Q: The target is an SgcJ/EcaC family oxidoreductase.

Target sequence: MKLRRNFAAAIFVILHGTSIGVAAQEFAAEMEAENSRWLAVYNSRDAQAFGPMYTPDAVLVPQGGEPIKGRTAIVQFWFKMLKNEFLKPTLEIVDLHQEGRLAYQTCRWTVLKPREGSSVKHLSGNTLRIFERQRDGRWLIKVQMSNTD

Starting minibinder: DKDDDIIEVIVEDKDGKEIKLTVDLNKNFKPEVEGEDEYYFYFVKRKKNGDAKISLIGIKKKDGKIIINFYTITIKNGKVTVKTLTKEFDDED

Predicted structure:
């Protein structure tokens, strides 16, 4: 059995040892704000509004599917996904790490799927997002990979 | 028991280097690490007949660059196929 190393944990320790408590809090707040913006776009049901949240060369990997390459193709993916009757999405950050101008986060996502008879089904899964910091200081999604439980 | 759900996958990076990974078909977000500056994330979608699709992302730092490899691994009727995509960008200090 090979031992696993958590690359993000190593980075977090190094950052922590250089008076990084304030910087780490600011980074976590930035990622929470980014998730809130992403959810607001999802809830707007406007797939075009996803475009600016991704880098032009971003890659989205659906569960067990082929990578979807580029901002334009990703917007088309969201056009299709928004046709689903998934409501009230949530994102809960599980792991959060920054390395220079890259960062990644893992989240638990949830949605509600309406069913006949007024019931709802809770769906959940995981998502990985890798962000690239832009020259203006914004974080844009470079990679997104998701699954369903 | 669980040994039947643990497979070894050999993938090739853009330089032709073979990378051997142990994948647990019942896990997600828990990849094996193959070195100090390399780590992997994977998601598995399984069917009851033993078929599976694995989305695997490998990230490494080398020579001032960050290299992200995307592997789509399909297990169908006991046969494994792998498709790859590689992205690079400069690591900024």
């Amino acid at each position: 059995m090979k031992l696993r190393r958590n690359f993000a944990a190593a980075i977090f320790v190094i950052l922590h040892g250089t008076s990084i408590g304030v910087a780490a809090q600011e980074f976590a707040a930035e990622m929470e704000a980014e998730n809130s913006r992403w959810l607001a776009v999802y809830n707007s049901r406007d797939a075009q509004a996803f475009g600016p949240m991704y880098t032009p060369d971003a890659v989205l990997v659906p569960q067990g599917g082929e990578p979807i390459k580029g901002r334009t193709a990703i917007v088309q993916f969201w056009f299709k996904m928004l046709k689903n009757e998934f409501l009230k999405p949530t994102l809960e950050i599980v792991d959060l790490h920054q390395e220079g101008r890259l960062a990644y986060q893992t989240c638990r996502w949830t949605v509600l799927k309406p069913r006949e008879g007024s019931s709802v089904k809770h769906l959940s899964g995981n998502t990985l997002r890798i962000f690239e910091r832009q020259r203006d200081g914004r974080w844009l999604i470079k990679v997104q990979m998701s699954n369903t439980d | 028991d669980k040994d039947d759900d643990i497979i070894e996958v050999i993938v090739e990076d853009k330089d032709g280097k073979e990378i051997k990974l142990t994948v647990d078909l019942n896990k997600n977000f828990k990849p094996e690490v193959e070195g100090e500056d390399e780590y992997y994330f994977y998601f598995v979608k399984r069917k009851k007949n033993g078929d599976a699709k694995i989305s695997l992302i490998g990230i490494k730092k080398k020579d001032g660059k960050i290299i992200i490899n995307f592997y789509t691994i399909t297990i169908k009727n006991g046969k494994v196929t792998v498709k790859t995509l590689t992205k690079e960008f400069d690591d900024e200090d």

All structures and binding effects here are computed predictions, not measurements.

The first design is I57A+I66V+L85Y. Binder Ile57 touches target Met145, Ile66 meets target Leu102, and Leu85 lies against target Pro67 and Lys69. Would these substitutions likely compromise the binder's hold?

A: Unlikely; the hold is predicted to tighten, making this the incumbent. All three positions keep their partners, the binder shifts, and Tyr85 also reaches target Val59. Its ring may cover that patch better, though no single substitution can take the credit.

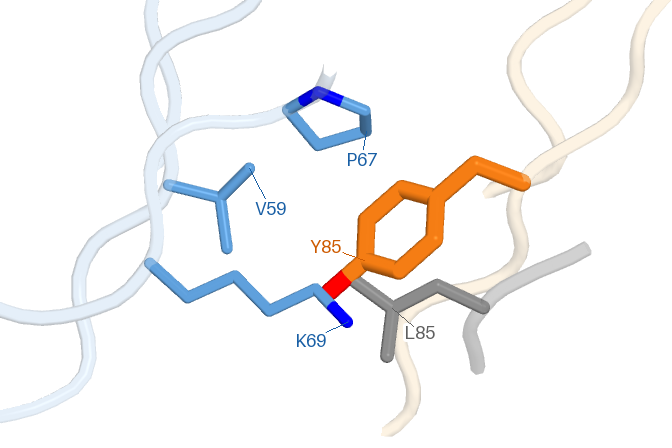
L85Y beside target Val59, Pro67 and Lys69, with the old side chain gray, the new one orange and target residues blue. Each close-up shows one of several predicted models, with close polar atoms joined by dashes; the text counts only contacts that most of the models share.

Q: Binder Phe43 rests on target Asn126, Thr127, Leu128, Met145 and Asn147, and Lys53 on target Gln63. Does the F43H+K53H variant hold on more tightly?

A: Seemingly not; its predicted grip loosens sharply. His53 keeps the same partner. His43 hydrogen-bonds to target Asn126 and the Thr148 backbone but leaves Leu128 and Met145. Polar bonds probably cannot replace that nonpolar contact.

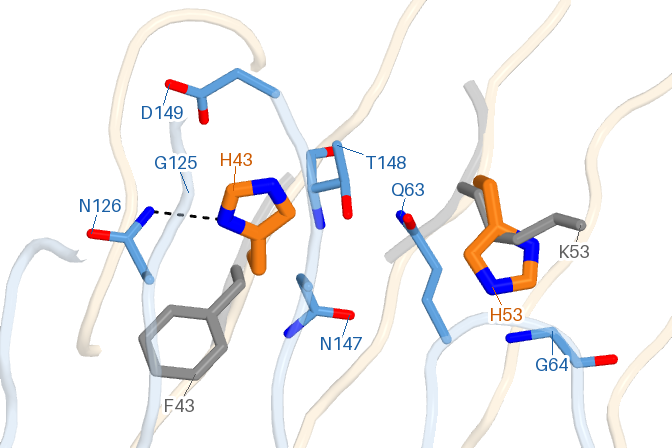
F43H+K53H with target Gln63, Asn126, Asn147, Thr148 and Asp149.

Q: Binder Pro31 has no consistent partner. Does P31K disrupt association with the target?

A: No, predicted association is essentially unaffected, and the incumbent stays. The lysine only grazes target Asp95 and His97, apparently too lightly to matter.

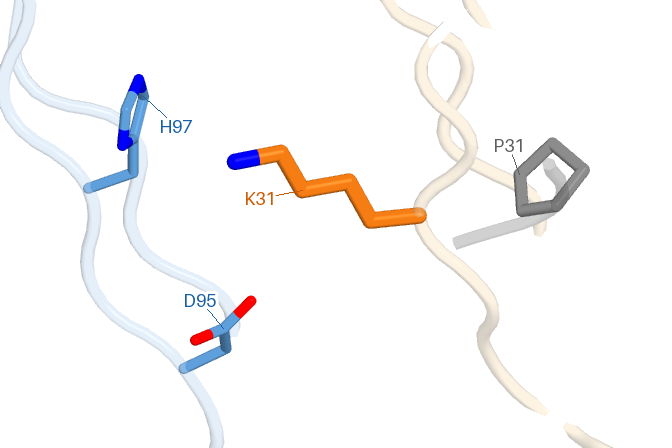
P31K near target Asp95 and His97, with the old binder overlaid on the new pose.

Q: Binder Asn28 contacts target Asn126, Lys30 brushes target Asp95, and Tyr85 covers target Val59, Pro67 and Lys69. Which direction does affinity move with N28G+K30I+Y85E?

A: Steeply downward, in the prediction. No reliable bound arrangement emerges, so contacts cannot explain it. Glutamate may suit the largely nonpolar patch poorly, or glycine may loosen the binder's loop.

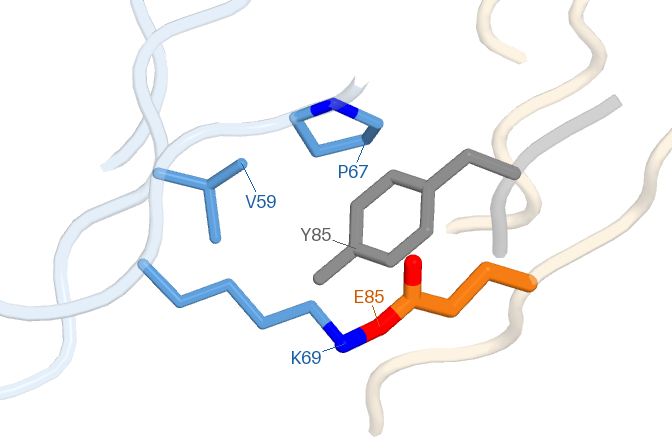
Y85E with target Val59, Pro67 and Lys69.

Q: Binder Phe70 touches target Val61, Val143 and Met145. Binder Lys87 forms a salt bridge with target Asp57 and meets Val59 and Lys142. Would F70I+K87V likely compromise the hold?

A: Unlikely; the modelled hold tightens, and both substitutions are kept. Ile70 sits against target Val59 and Val143, while Val87 retains only target Lys142. Both branched side chains suit strands and may help the binder settle into its shifted position. The salt bridge appears dispensable.

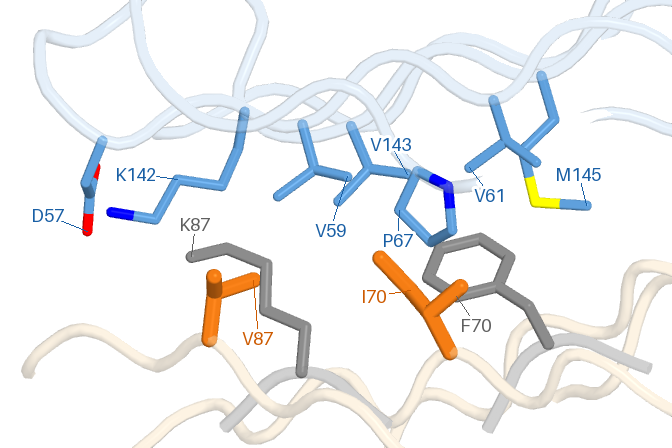
F70I+K87V with target Asp57, Val59, Val61, Lys142 and Val143.

Q: Binder Asn28, in a loop, hydrogen-bonds to target Asn147, and Leu56 skims target Met145. Does the N28K+L56I variant hold on more tightly?

A: Seemingly yes, by prediction, and it becomes the incumbent. Lys28 lies against target Asp149, while Ile56 remains marginal. Placing a positive charge near an acidic residue may help, but neither substitution is tested alone.

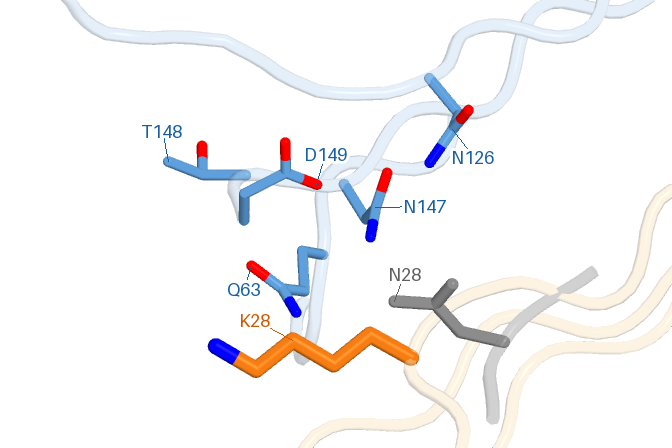
N28K near target Asn126, Asn147 and Asp149.

Q: In this incumbent, binder Pro31 lightly touches target Asp95. Does P31K disrupt association here?

A: No, predicted association is promoted, and Lys31 carries forward. It now forms a salt bridge with target Asp95 and a hydrogen bond with Tyr104. The same substitution is neutral in the earlier design, so the intervening changes probably bring these partners within reach.

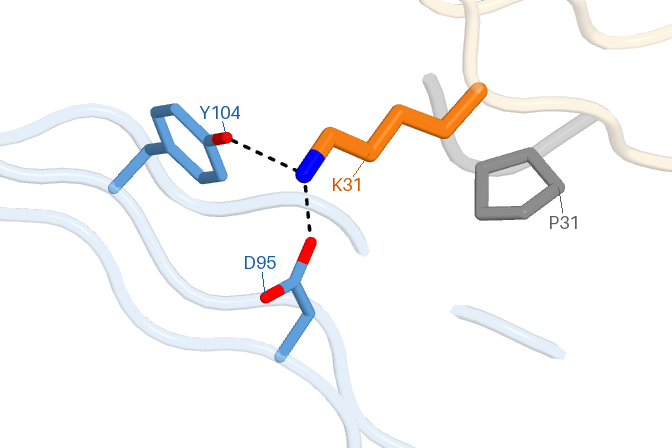
P31K with target Asp95 and Tyr104.

Q: Binder Lys31 has those two partners, and Phe43 contacts target Leu128, Met145, Ser146 and Asn147. Which direction does affinity move with K31Y+F43Y?

A: Downward, by a large computed margin. Tyr31 still hydrogen-bonds to target Tyr104 but loses the salt bridge. Tyr43 touches only target Gln63 and Asn147, perhaps because its hydroxyl fits poorly against the nonpolar surface. Either loss could be responsible.

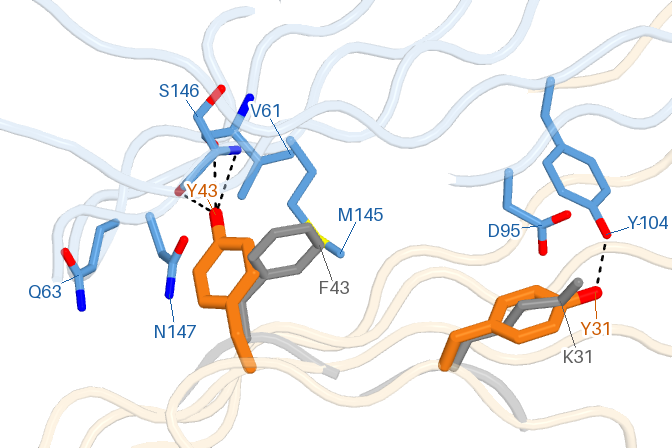
K31Y+F43Y with target Gln63, Asp95, Tyr104, Met145 and Asn147.

Q: Binder Tyr39 hydrogen-bonds to target His97 and leans on Tyr104. On the same strand, Phe41 covers target Tyr104, Thr106 and Leu128. Would Y39K+F41L likely compromise the hold?

A: Yes, it is predicted to compromise it severely. Lys39 finds no lasting partner, Leu41 keeps only target Leu128, and binder Lys31 loses target Tyr104. The two rings probably supply a breadth of contact their replacements lack.

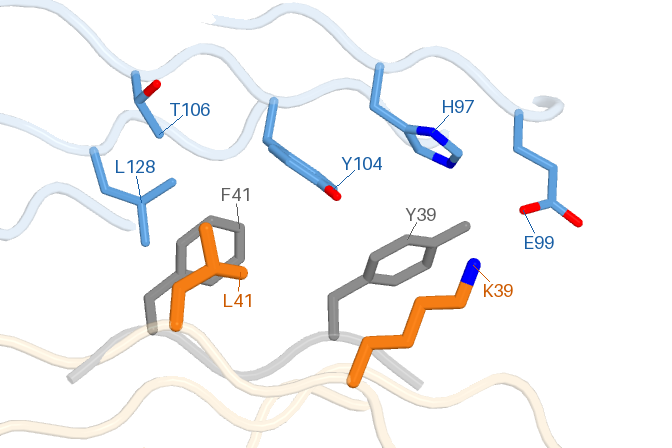
Y39K+F41L with target His97, Tyr104, Thr106 and Leu128.

Q: Binder Ala57 sits against target Met145. Does the A57V variant hold on more tightly?

A: Seemingly not; its computed grip loosens. Val57 adds target Leu128 and Val143, yet binder Lys31 loses packing and Tyr39 loses its hydrogen bond to target His97. Extra bulk here may unseat contacts elsewhere.

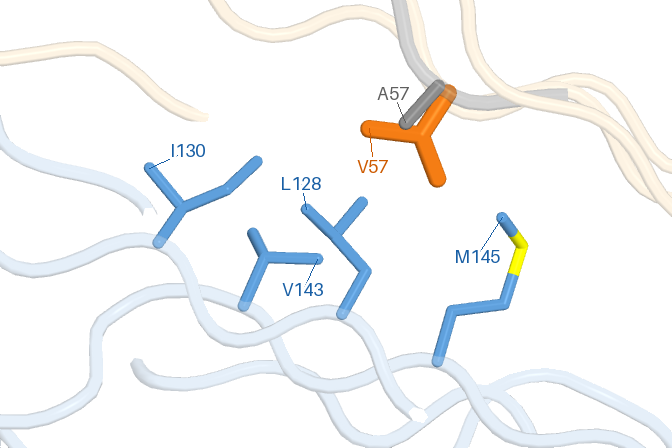
A57V among target Leu128, Ile130, Val143 and Met145.

Q: Binder Phe29 touches target Thr106 and Asn126. Does F29Y disrupt association?

A: No, modelled association is about the same, so Phe29 stays. Tyrosine keeps target Asn126 and gives up Thr106, suggesting some latitude in how this ring sits.

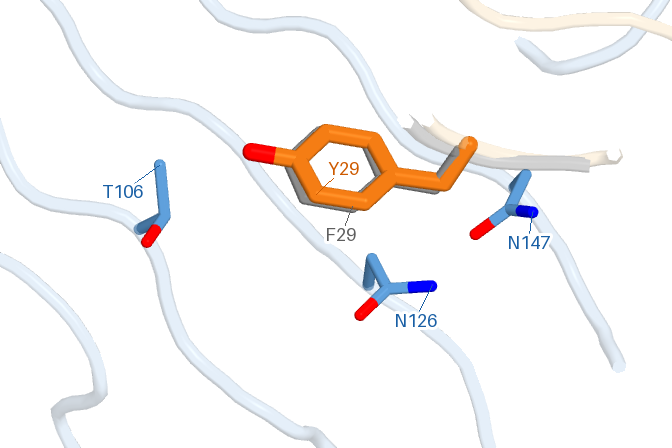
F29Y with target Thr106, Asn126 and Asn147.

Q: Glu92, in the binder's tail, just brushes target Arg101. Which direction does affinity move with E92S?

A: Nowhere much; predicted affinity stays put, as does the incumbent. Ser92 hydrogen-bonds to that arginine through its backbone, so the side chain probably matters little.

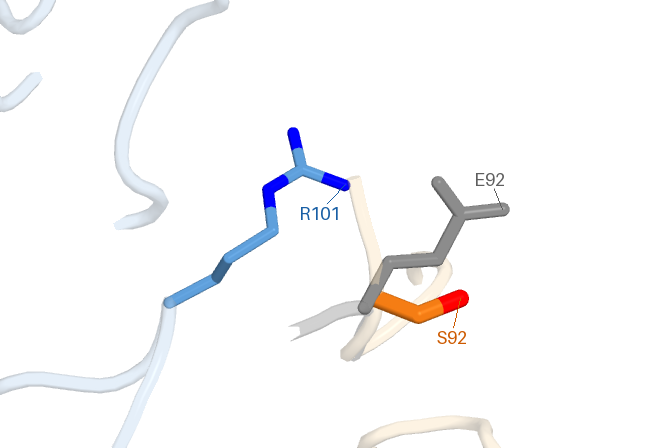
E92S beside target Arg101.

Q: Binder Phe43 still lies across target Leu128, Met145, Ser146 and Asn147, and Lys83 forms a salt bridge with target Glu66. Would F43R+K83Y likely compromise the hold?

A: Yes, a weaker hold is expected. Arg43 makes only a backbone hydrogen bond to target Asn147. Tyr83 trades the salt bridge for contact with target Pro67 and a hydrogen bond to Lys69. Losing the phenyl ring's packing is a plausible cause, though not an isolated one.

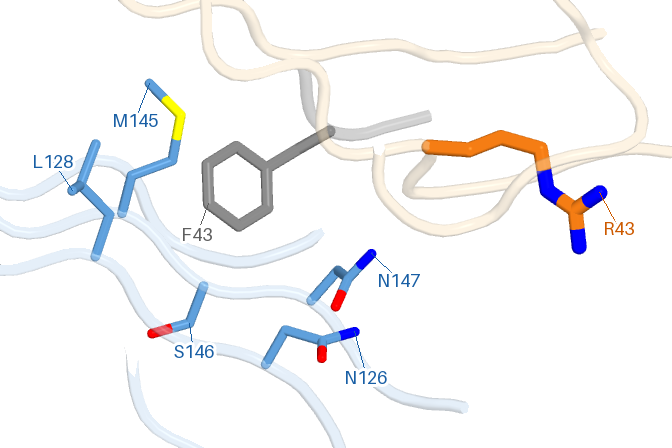
F43R with target Leu128, Met145, Ser146 and Asn147.

Q: Binder Ser55 grazes target Val61, Gly65 and Met145, and Asp91 hydrogen-bonds to the backbone of target Arg101. Does the S55R+D91K variant hold on more tightly?

A: Seemingly not; its predicted grip stays similar, and neither substitution is kept. Arg55 rests on target Val61 and Met145 and bonds to the Gly65 backbone. However, Lys91 lacks the old hydrogen bond and binder Lys53 leaves target Gly64, so gains and losses may cancel.

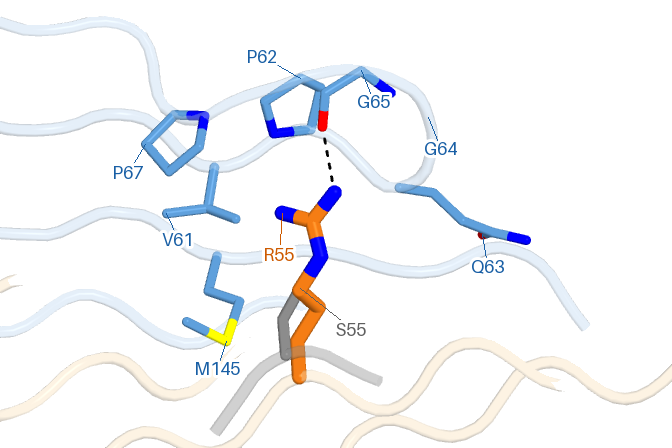
S55R with target Val61, Gly64, Gly65 and Met145.

Q: Binder Lys53 touches target Gly64 and hydrogen-bonds to its backbone. Does K53L disrupt association?

A: No, computed association is largely unaffected, and the incumbent stands. Leucine keeps the contact without the hydrogen bond, suggesting that bond contributes little.

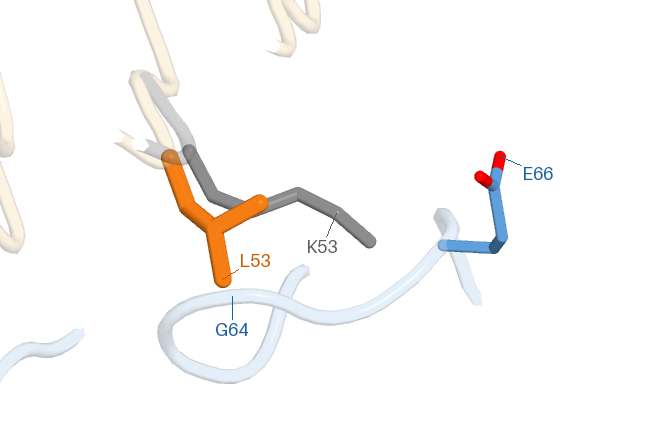
K53L near target Gly64 and Glu66.

Q: Which design is best overall?

A: The one carrying N28K+P31K+L56I+I57A+I66V+F70I+L85Y+K87V. It is predicted to bind far better than the start, with a confidently modelled interface.

Final sequence: DKDDDIIEVIVEDKDGKEIKLTVDLNKKFKKEVEGEDEYYFYFVKRKKNGDAKISIAGIKKKDGKVIINIYTITIKNGKVTVKTYTVEFDDED

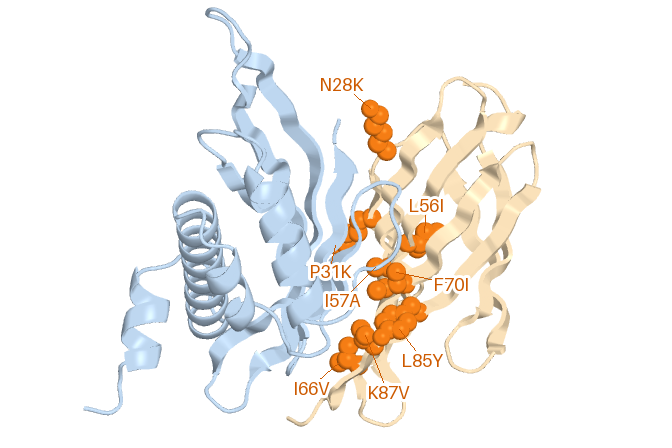
The final complex, with the target pale blue, the binder pale orange and side chains that differ from the start as orange spheres.

Q: What does this target want from a binder?

A: The predictions favor an aromatic row, binder Tyr39, Phe41 and Phe43, across target His97, Tyr104, Leu128 and Met145. Beside it they prefer a small residue at binder position 57, alanine over valine. Lysine at binder position 31 helps once it can reach target Asp95 and Tyr104.

On the evidence of combined substitutions, they also favor branched nonpolar side chains at binder positions 66, 70 and 87, tyrosine at 85 over target Val59 and Lys69, and lysine at 28 near target Asp149. Binder positions 29, 53, 55, 91 and 92 tolerate the changes tried, without gain.

The main thing to avoid is disturbing the aromatic row. Every design replacing binder Phe43 with something more polar is predicted to bind less well, although each carries a second substitution. Added contacts are also no guarantee of improvement when they displace existing ones.